# Side-chain changes in an antibody Fv modelled against a DUF1488 family protein

The target is a DUF1488 family protein from Lichenibacterium, or possibly one domain of it: MPLKPTRLPAEEERFEVRFIMREGEEEVDCFVDESAIEDLDGGEDDALVERFGRHRALFEAIASWLHDEGEIPRVELHHVVQFRER

The starting binder is an antibody Fv: VH: QVQLVQSGAEVKKPGASVKVSCKASGYTSATAVIHWVRQAPGQRLEWMGWIIPYFDIKRYSQKFQDRVTITRDTSTTTAYMELSSLRSEDTAVYYCALREYYFPGGYSDIWGQGTMVTVSS VL: DIVMTQSPDSLAVSLGERATINCKSSQSLLFPFFGKNFLAWYQQKPGQPPNLLIYWASKRASGVPDRFSGSGSGTDFTLTISSLQAEDVAVYYCHQDHKLPHTFGGGTKVEIK

Co-folded model of the target and the binder:
């Protein structure tokens, strides 16, 4: 079942951002690591969660894509590259 | 900066295999993708597949999936494309192309010089 | 597969004049999550590999002269050479990398009139 966005705020953690998506009625923890965010957003003066927020729809699409493939929705740098080349 | 040098021209018989090498003469990053593209004489370019060498992740065109194998050797910064069960219609120039992504400016791509593979009896 | 159709097949243009090449795709090349059209233009001179000119429909690759420009969105795209130079004699290909397999147009040969 595809993941759907939520309006829940993302949370910055050490070297990653955690955000919540929904599979039907269930909340699913999703993650995007710092290297994936850095590849897309060079705002080094901004908090990681703010940089994530500027690209949130893209990371949500990648997380949903990973979930559809049966993978944990933890977005890493190579997933961004793969998604660009898909 | 980075240059791609491909192996030399090859003449093969139908049913044989060919392995084309593509050596990067400089550093490549974790965001680098090597594409393999061929061009038969007088024809348009045809995409065969890509590899992300840093992670050894690859995708193939469905047309070639049964006959093509893309590999890499990280110690020599070399990618390989092997095409098996060659037919005369596989006669083409085979290119490797390196695409590197960078933020915020997009990407660059550079091409190897091409490798002529001729398949004839 | 996304079919890429170029027009014209060949084009003769006087030095210093404008050349216009059209490309149509059988499906939209707009990738909403990136906000980009995954359409590129390549130049290929005889005996040479292709050289990237334009990507994301309108972004010039590094080192490409500003006489080359790309436009369009969705399924209809245009490469414009604003003032043709002798070194621009080549075959030009449009290319989509929106969906696998990536596909190329049939090419447009540009010659000096």
């Amino acid at each position: 079942m595809p993941l759907k966005p939520t309006r829940l705020p993302a949370e910055e953690e050490r070297f990653e951002v955690r955000f919540i998506m929904r599979e039907g009625e269930e909340e699913v923890d999703c993650f995007v690591d710092e290297s994936a965010i850095e590849d897309l957003d060079g705002g080094e003066d901004d908090a990681l969660v703010e940089r994530f927020g500027r690209h949130r729809a893209l990371f949500e699409a990648i997380a949903s894509w990973l979930h559809d493939e049966g993978e944990i929705p933890r977005v890493e740098l190579h997933h961004v590259v793969q998604f660009r080349e898909r | 900066q980075v240059q791609l040098v491909q192996s030399g021209a090859e003449v093969k018989k139908p049913g044989a295999s060919v392995k084309v090498s593509c050596k990067a003469s400089g550093y490549t990053s974790a965001t680098a993708v090597i594409h393999w593209v061929r061009q038969a004489p007088g024809q348009r370019l045809e995409w065969m597949g890509w590899i992300i060498p840093y992670f050894d992740i690859k995708r193939y065109s469905q047309k070639f999936q049964d006959r093509v194998t893309i590999t890499r050797d990280t110690s020599t910064t070399t990618a390989y494309m092997e095409l098996s069960s060659l037919r005369s219609e596989d006669t083409a120039v085979y290119y490797c192309a390196l695409r590197e992504y960078y933020f915020p400016g997009g990407y660059s791509d550079i091409w190897g010089q091409g490798t002529m593979v001729t398949v004839s009896s | 597969d996304i079919v890429m159709t170029q027009s014209p097949d060949s084009l003769a243009v006087s030095l210093g004049e404008r050349a216009t090449i059209n490309c149509k795709s059988s499906q939209s090349l707009l990738f909403p999550f990136f906000g980009k059209n995954f359409l590129a233009w390549y130049q290929q001179k005889p005996g040479q590999p292709p050289n990237l000119l334009i990507y994301w429909a309108s972004k010039r690759a590094s080192g490409v002269p500003d006489r080359f420009s790309g436009s369009g969105s969705g399924t209809d795209f245009t490469l414009t050479i604003s003032s043709l130079q002798a070194e621009d004699v080549a075959v030009y290909y449009c290319h989509q990398d929106h969906k696998l397999p990536h596909t190329f147009g049939g090419g447009t040969k540009v010659e000096i009139k």

The site is mostly helical, taking in the stretch from Asp39 to Asp41, the patch of Ala57, Leu58 and Ala61, and the segment from Leu77 to the terminal Arg86. Binder residues are marked VH or VL and numbered sequentially along each chain; unmarked residues belong to the target. All structures and effects on binding described here are computed, not measured. Each step is compared with the parent, the best design up to that point.

## 1. VH Ile57 to Val

VH Ile57, in CDR-H2, rests against His78 and Gln82. Shortening it to Val leaves computed binding about level, and the parent stays. Val keeps Gln82 but loses His78, a contact that appears dispensable at this position.

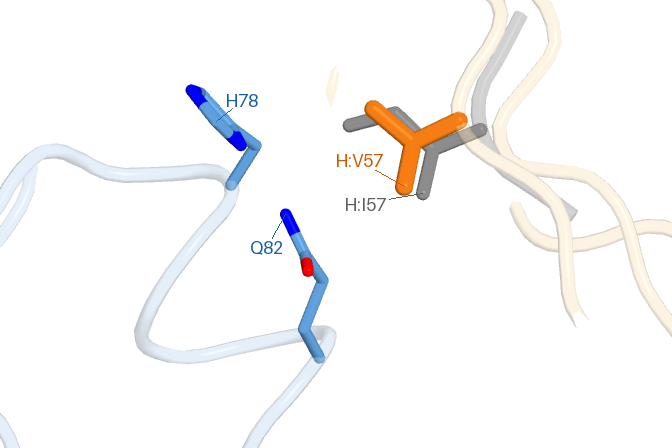
VH Ile57 to Val near His78 and Gln82, with the old side chain gray, the new one orange and target residues blue. These views use one predicted model apiece and draw its polar contacts as dashes; the text goes by what most predictions agree on, which may be fewer bonds.

## 2. VH Arg59 to Asn, VH Phe103 to Lys and VL Leu100 to Gln

VH Arg59 hydrogen-bonds to Gln82, VH Phe103 lies along Asp39 to Asp41, and VL Leu100 meets Arg86 through packing and a backbone bond. Predicted binding hardly moves, so the parent is retained. VH Asn59 loses contact, while VH Lys103 bonds to the Glu38 backbone but approaches the like-charged Arg51. VL Gln100 keeps Arg86 and adds a bond to the Glu85 backbone. Gains and losses may cancel.

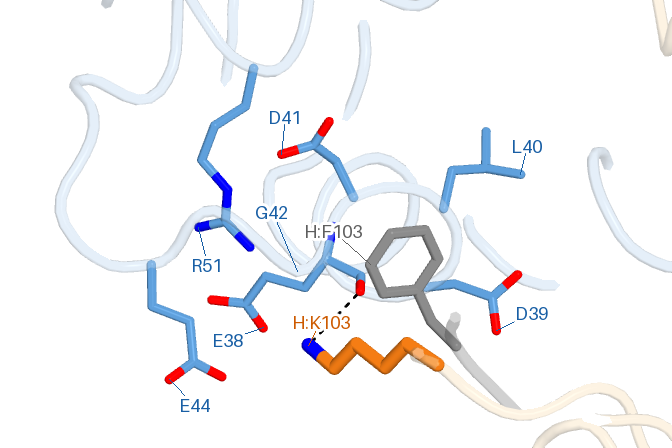
VH Phe103 to Lys, with Glu38 to Gly42, Glu44 and Arg51.

## 3. VH Tyr101 to Leu

VH Tyr101, in CDR-H3, packs against Arg84 and Glu85 and hydrogen-bonds to the latter. With Leu, computed binding is essentially unchanged, and Tyr is kept. Leu touches only Arg84, suggesting that Glu85, which has other partners, can spare this bond.

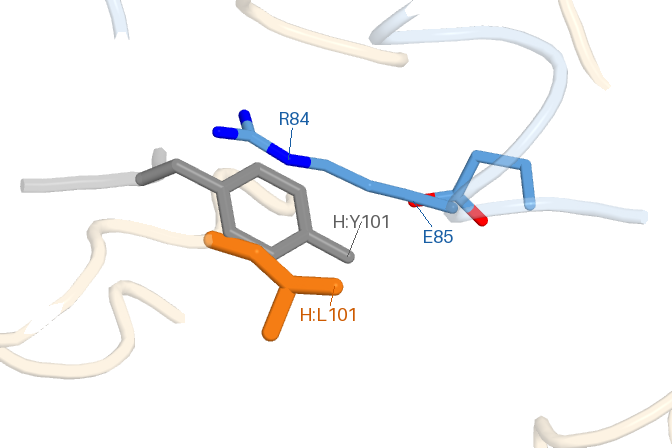
VH Tyr101 to Leu near Arg84 and Glu85, with the old binder laid onto the new pose.

## 4. VH Thr31 to Ser and VL His98 to Asn

VH Thr31 sits against Leu77 and Val81, and the backbone of VL His98 bonds to Arg86. The pair has little predicted effect on binding and is not adopted. Both new residues merely graze the target, so neither original contact seems decisive.

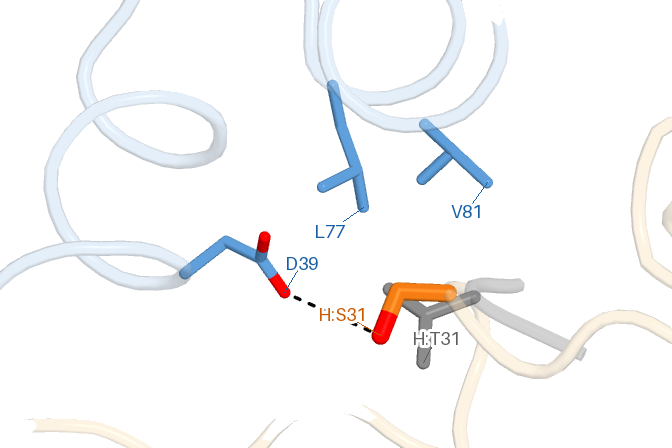
VH Thr31 to Ser beside Asp39, Leu77 and Val81.

## 5. VH Thr31 to Val, VH Ile57 to Val and VH Pro104 to Gln

VH Thr31 touches Leu77 and Val81, VH Ile57 touches His78 and Gln82, and VH Pro104 has no steady partner. Together the changes are predicted to boost binding, and this design becomes the parent. VH Val31 adds His78, VH Val57 keeps only Gln82, and VH Gln104 forms a backbone-to-backbone bond with Asp39. Replacing Pro frees an amide hydrogen, which may permit that bond. VH Val57 was neutral alone, pointing to the other changes without separating them.

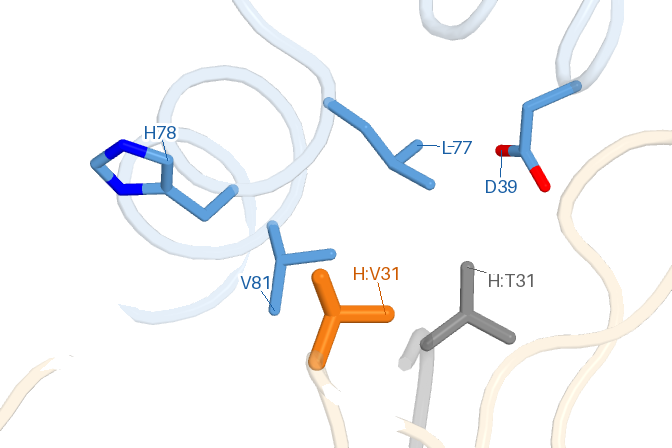
VH Thr31 to Val with Asp39, Leu77, His78 and Val81.

## 6. VH Tyr101 to Lys, VH Gln104 to His and VL Phe31 to Gln

VH Tyr101 contacts Val81, Arg84 and Glu85, VH Gln104 bonds to Asp39, and VL Phe31 leans on Phe83. Computed binding holds steady, as does the parent. VH Lys101 forms a salt bridge with Glu85, but VH His35 and VH Arg99 lose their bonds to it, so partners may simply be exchanged. VH His104 engages Leu40 to Gly42, and VL Gln31 only brushes Phe83.

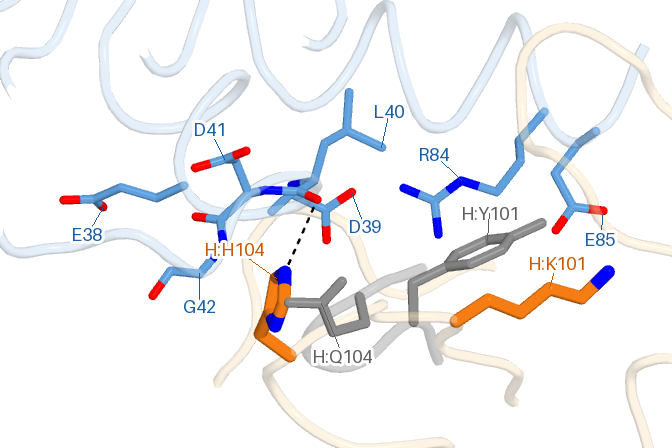
VH Gln104 to His and VH Tyr101 to Lys, with Glu38 to Gly42, Arg84 and Glu85.

## 7. VH Gln104 to Ser and VL His98 to Tyr

VH Gln104 bonds to the Asp39 backbone, while VL His98 scarcely reaches Arg86. Computed binding goes down, and the parent stands. The backbone of VL Tyr98 bonds to Arg86, but VH Ser104 has no stable contact. Losing that hold on the target is the likelier cost.

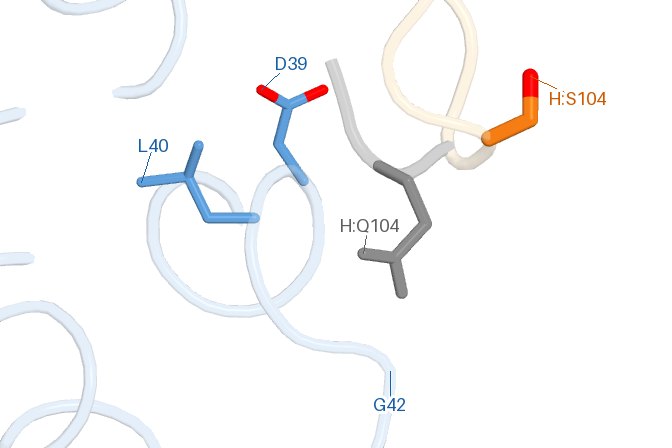
VH Gln104 to Ser near Asp39, Leu40 and Gly42.

## 8. VH Phe55 to His

VH Phe55, in CDR-H2, packs against His78. Substituting His makes no clear difference to predicted binding and is not kept. The contact persists, suggesting that either flat ring serves.

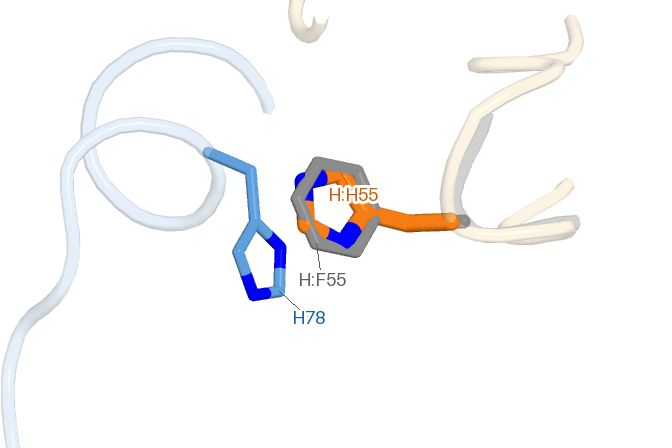
VH Phe55 to His beside His78.

## 9. VL Phe33 to Gly

VL Phe33, in CDR-L1, covers Ala57, Leu58, Ala61 and Phe83. Gly is predicted to diminish binding, so Phe stays. The variant cannot be placed reliably on the target. Removing the ring probably uncovers this hydrophobic patch and may also loosen the loop.

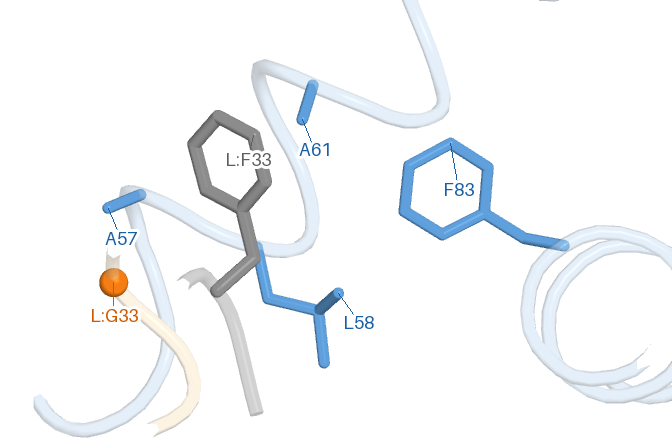
VL Phe33 to Gly near Ala57, Leu58, Ala61 and Phe83, with the variant laid onto the earlier pose.

## 10. VH Ile52 to Trp, VH Phe103 to Ile and VL Phe34 to Val

VH Ile52 lightly touches His78, Val81 and Gln82, and VH Phe103 skims Glu38, Asp39 and Gly42. VL Phe34 packs against Leu58, Phe83 and Arg84. Computed binding goes down sharply, and the changes are dropped. With no dependable pose, the cause is uncertain: Val may underfill the hydrophobic patch, or Trp may crowd the helix.

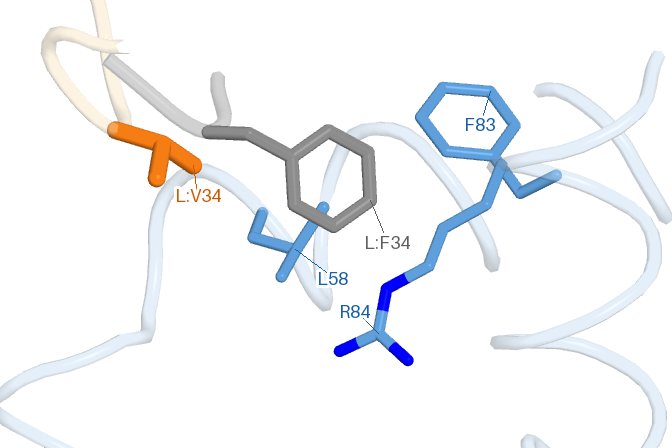
VL Phe34 to Val near Leu58, Phe83 and Arg84, with the variant laid onto the earlier pose.

## 11. VH Arg99 to Ser and VH Gln104 to Gly

VH Arg99 forms a salt bridge with Glu85, and VH Gln104 bonds to Asp39. The pair is predicted to diminish binding greatly, leaving the parent in place. The modelled pose is again uncertain. Losing the positive charge while making CDR-H3 more flexible could explain this, though neither change is isolated.

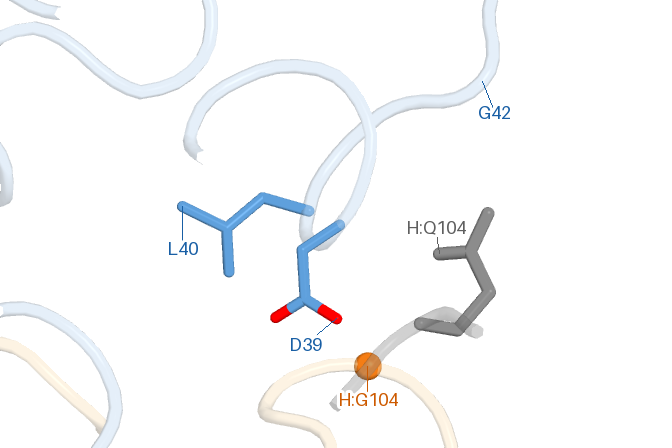
VH Gln104 to Gly with Asp39, Leu40 and Gly42.

## 12. VL Phe31 to Glu

VL Phe31, in CDR-L1, rests on Phe83. With Glu here, computed binding goes up, and the change is carried forward. The carboxylate forms a salt bridge with Arg86. Charge pairing is the likely benefit, consistent with uncharged Gln bringing no gain among the changes of step 6.

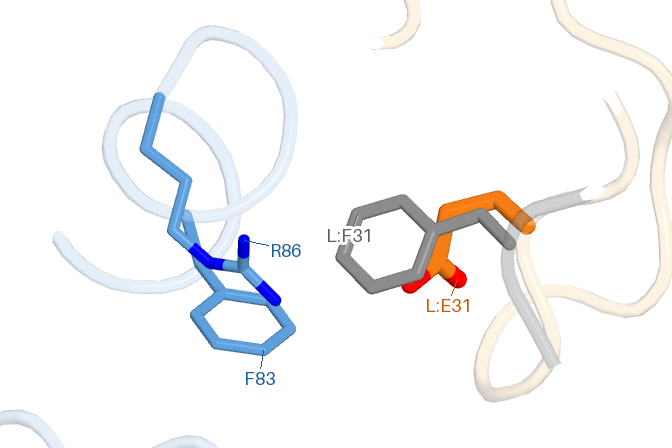
VL Phe31 to Glu with Phe83 and Arg86.

## 13. VH Ala30 to Thr, VH Gly106 to Ser and VH Asp109 to Thr

None of these residues, in CDR-H1 and CDR-H3, contacts the target steadily. The combination is predicted to boost binding and becomes the parent. The replacements make no steady contact either, although VH Val33 and VH Tyr101 now pack against Glu85. Direct contacts do not explain the gain; altered loop shape is one possibility.

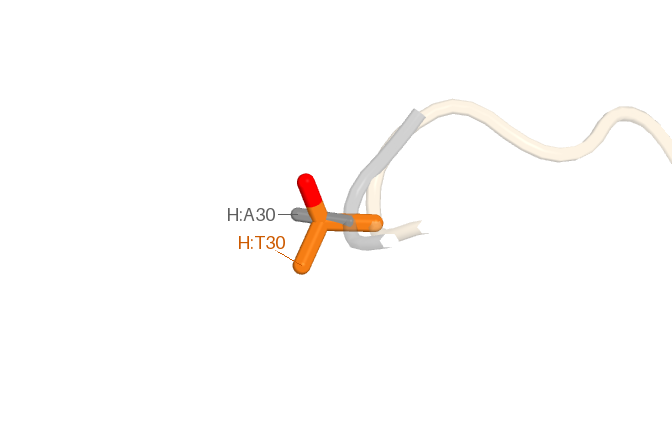
VH Ala30 to Thr, with no target residue close enough to be drawn.

## 14. VH Val31 to Leu, VH Tyr101 to Arg and VL Phe38 to Glu

VH Val31 contacts Leu77, His78 and Val81; VH Tyr101 contacts Val81, Arg84 and Glu85; and VL Phe38 lies against Arg84. Computed binding goes down steeply, and the parent is kept. VH Leu31 retains its partners. VH Arg101 pairs with Glu85 but sits near the like-charged Arg84, VL Glu38 loses contact, and the VH Gln104 bond to Asp39 disappears. Repulsion and lost packing at Arg84 may both contribute.

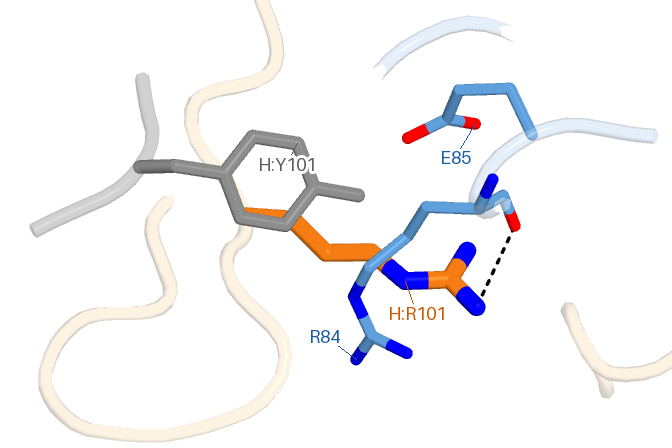
VH Tyr101 to Arg near Arg84 and Glu85, with the old binder laid onto the new pose.

## 15. VH Val33 to Tyr, VH His35 to Asp and VH Tyr101 to Lys

All these residues touch Glu85, VH His35 and VH Tyr101 through hydrogen bonds. The set is predicted to diminish binding severely and is discarded. VH Tyr33 still packs there and VH Lys101 forms a salt bridge, but VH Asp35 makes no contact and VH Trp50 loses Gln82. Since Lys was tolerated in step 6, an acid near Glu85 or the added bulk of Tyr seems more likely responsible.

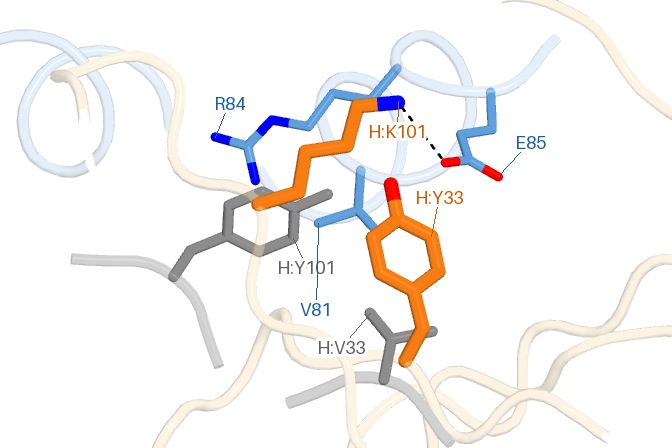
VH Tyr101 to Lys and VH Val33 to Tyr near Val81, Arg84 and Glu85, with the old binder laid onto the new pose.

## 16. VH Val33 to Leu, VL Phe38 to Leu and VL Asp97 to Lys

VH Val33 touches Glu85 and VL Phe38 touches Arg84. VL Asp97 forms a salt bridge with Arg84 but lies near the like-charged Glu85. Computed binding goes down by a wide margin, so the parent remains. The pose shifts: VH Leu33 adds Val81, both VL replacements leave Arg84 for Arg86, and VH Trp50 loses Glu85. Extra bulk, lost aromatic packing and charge reversal could each disturb the fit.

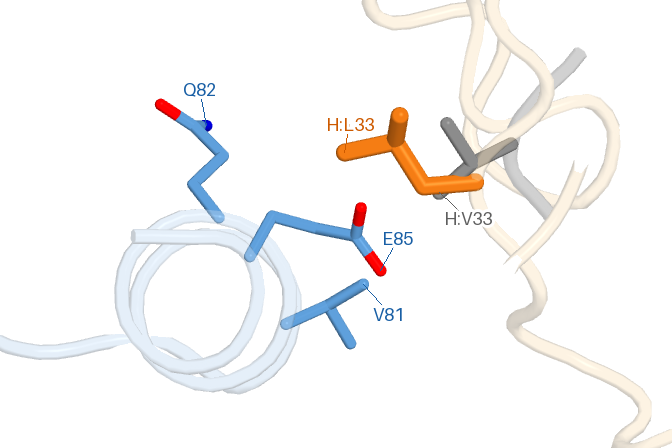
VH Val33 to Leu with Val81, Gln82 and Glu85.

## 17. VH Val31 to Thr and VL Asp97 to Glu

VH Val31 packs against Leu77, His78 and Val81, while VL Asp97 lies between Arg84 and Glu85. Computed binding goes up, making this the new parent. VH Thr31 keeps the same partners, so Val is evidently not required. VL Glu97 only grazes Arg84, giving up both the salt bridge and the close approach to Glu85. Relief of repulsion may outweigh the lost bridge, though the changes are not separated.

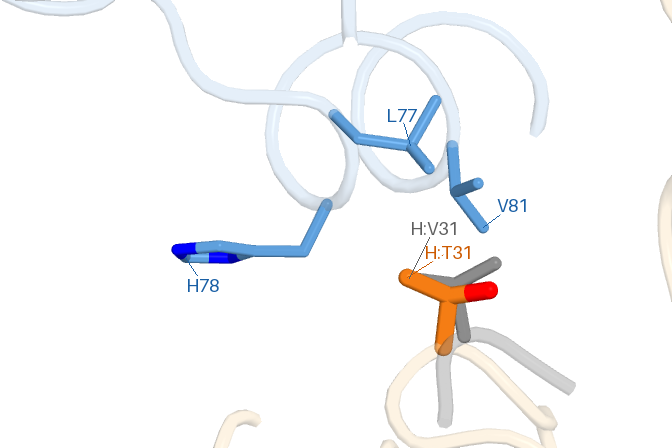
VH Val31 to Thr beside Leu77, His78 and Val81.

## 18. VH Gln104 to Leu, VL Phe33 to Leu and VL Phe34 to Asp

VH Gln104 bonds to the backbone at Asp39 and Leu40. VL Phe33 and VL Phe34 share Leu58 and Phe83, and reach Ala61 and Arg84 respectively. The changes are predicted to diminish binding and are not retained. VH Leu104 keeps the Asp39 bond but loses the one to Leu40, and VL Leu33 still covers its patch. VL Asp34 loses all steady contact, making a charge on this hydrophobic surface the likeliest cause.

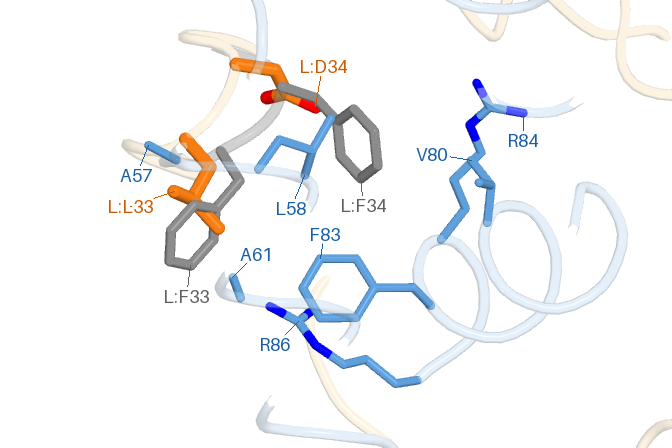
VL Phe33 to Leu and VL Phe34 to Asp, with Ala57, Leu58, Ala61, Val80, Phe83, Arg84 and Arg86.

## What the predictions favor

The best design is that of step 17: VH: QVQLVQSGAEVKKPGASVKVSCKASGYTSTTAVIHWVRQAPGQRLEWMGWIIPYFDVKRYSQKFQDRVTITRDTSTTTAYMELSSLRSEDTAVYYCALREYYFQGSYSTIWGQGTMVTVSS VL: DIVMTQSPDSLAVSLGERATINCKSSQSLLEPFFGKNFLAWYQQKPGQPPNLLIYWASKRASGVPDRFSGSGSGTDFTLTISSLQAEDVAVYYCHQEHKLPHTFGGGTKVEIK

It differs from the start by VH Thr30, VH Val57, VH Gln104, VH Ser106, VH Thr109, VL Glu31 and VL Glu97. Its predicted binding is far stronger, and its interface is modelled with confidence.

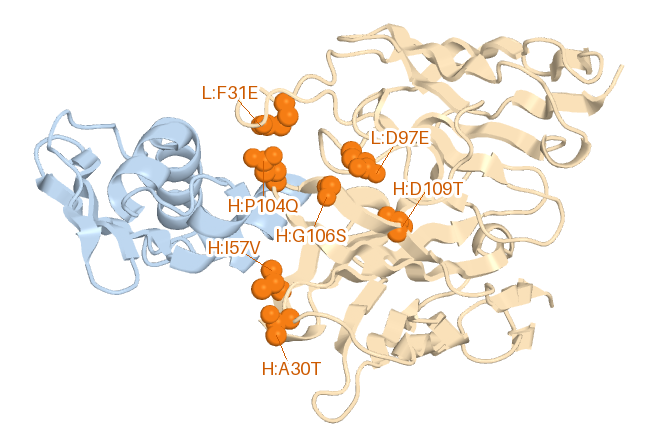
The final complex, with the target pale blue, the binder pale orange and side chains that differ from the start as orange spheres.

The predictions favor large hydrophobic side chains at VL Phe33 and VL Phe34 to cover Leu58, Ala61 and Phe83, with VL Phe38 against Arg84. The charged end of the target suits an acid, VL Glu31, opposite Arg86, and a cluster of VH His35, VH Trp50, VH Arg99 and VH Tyr101 around Glu85. VH Gln104 supplies bonds to the backbone at Asp39 and Leu40, while VH positions 31, 55 and 57 accept conservative changes along the helix.

The clearest thing to avoid is stripping the side chain from VL Phe33. On the less certain evidence of combined changes, the predictions also disfavor small or charged replacements for VL Phe34, loss of VL Phe38 or VH Arg99, very small residues at VH position 104, and added bulk or negative charge beside Glu85.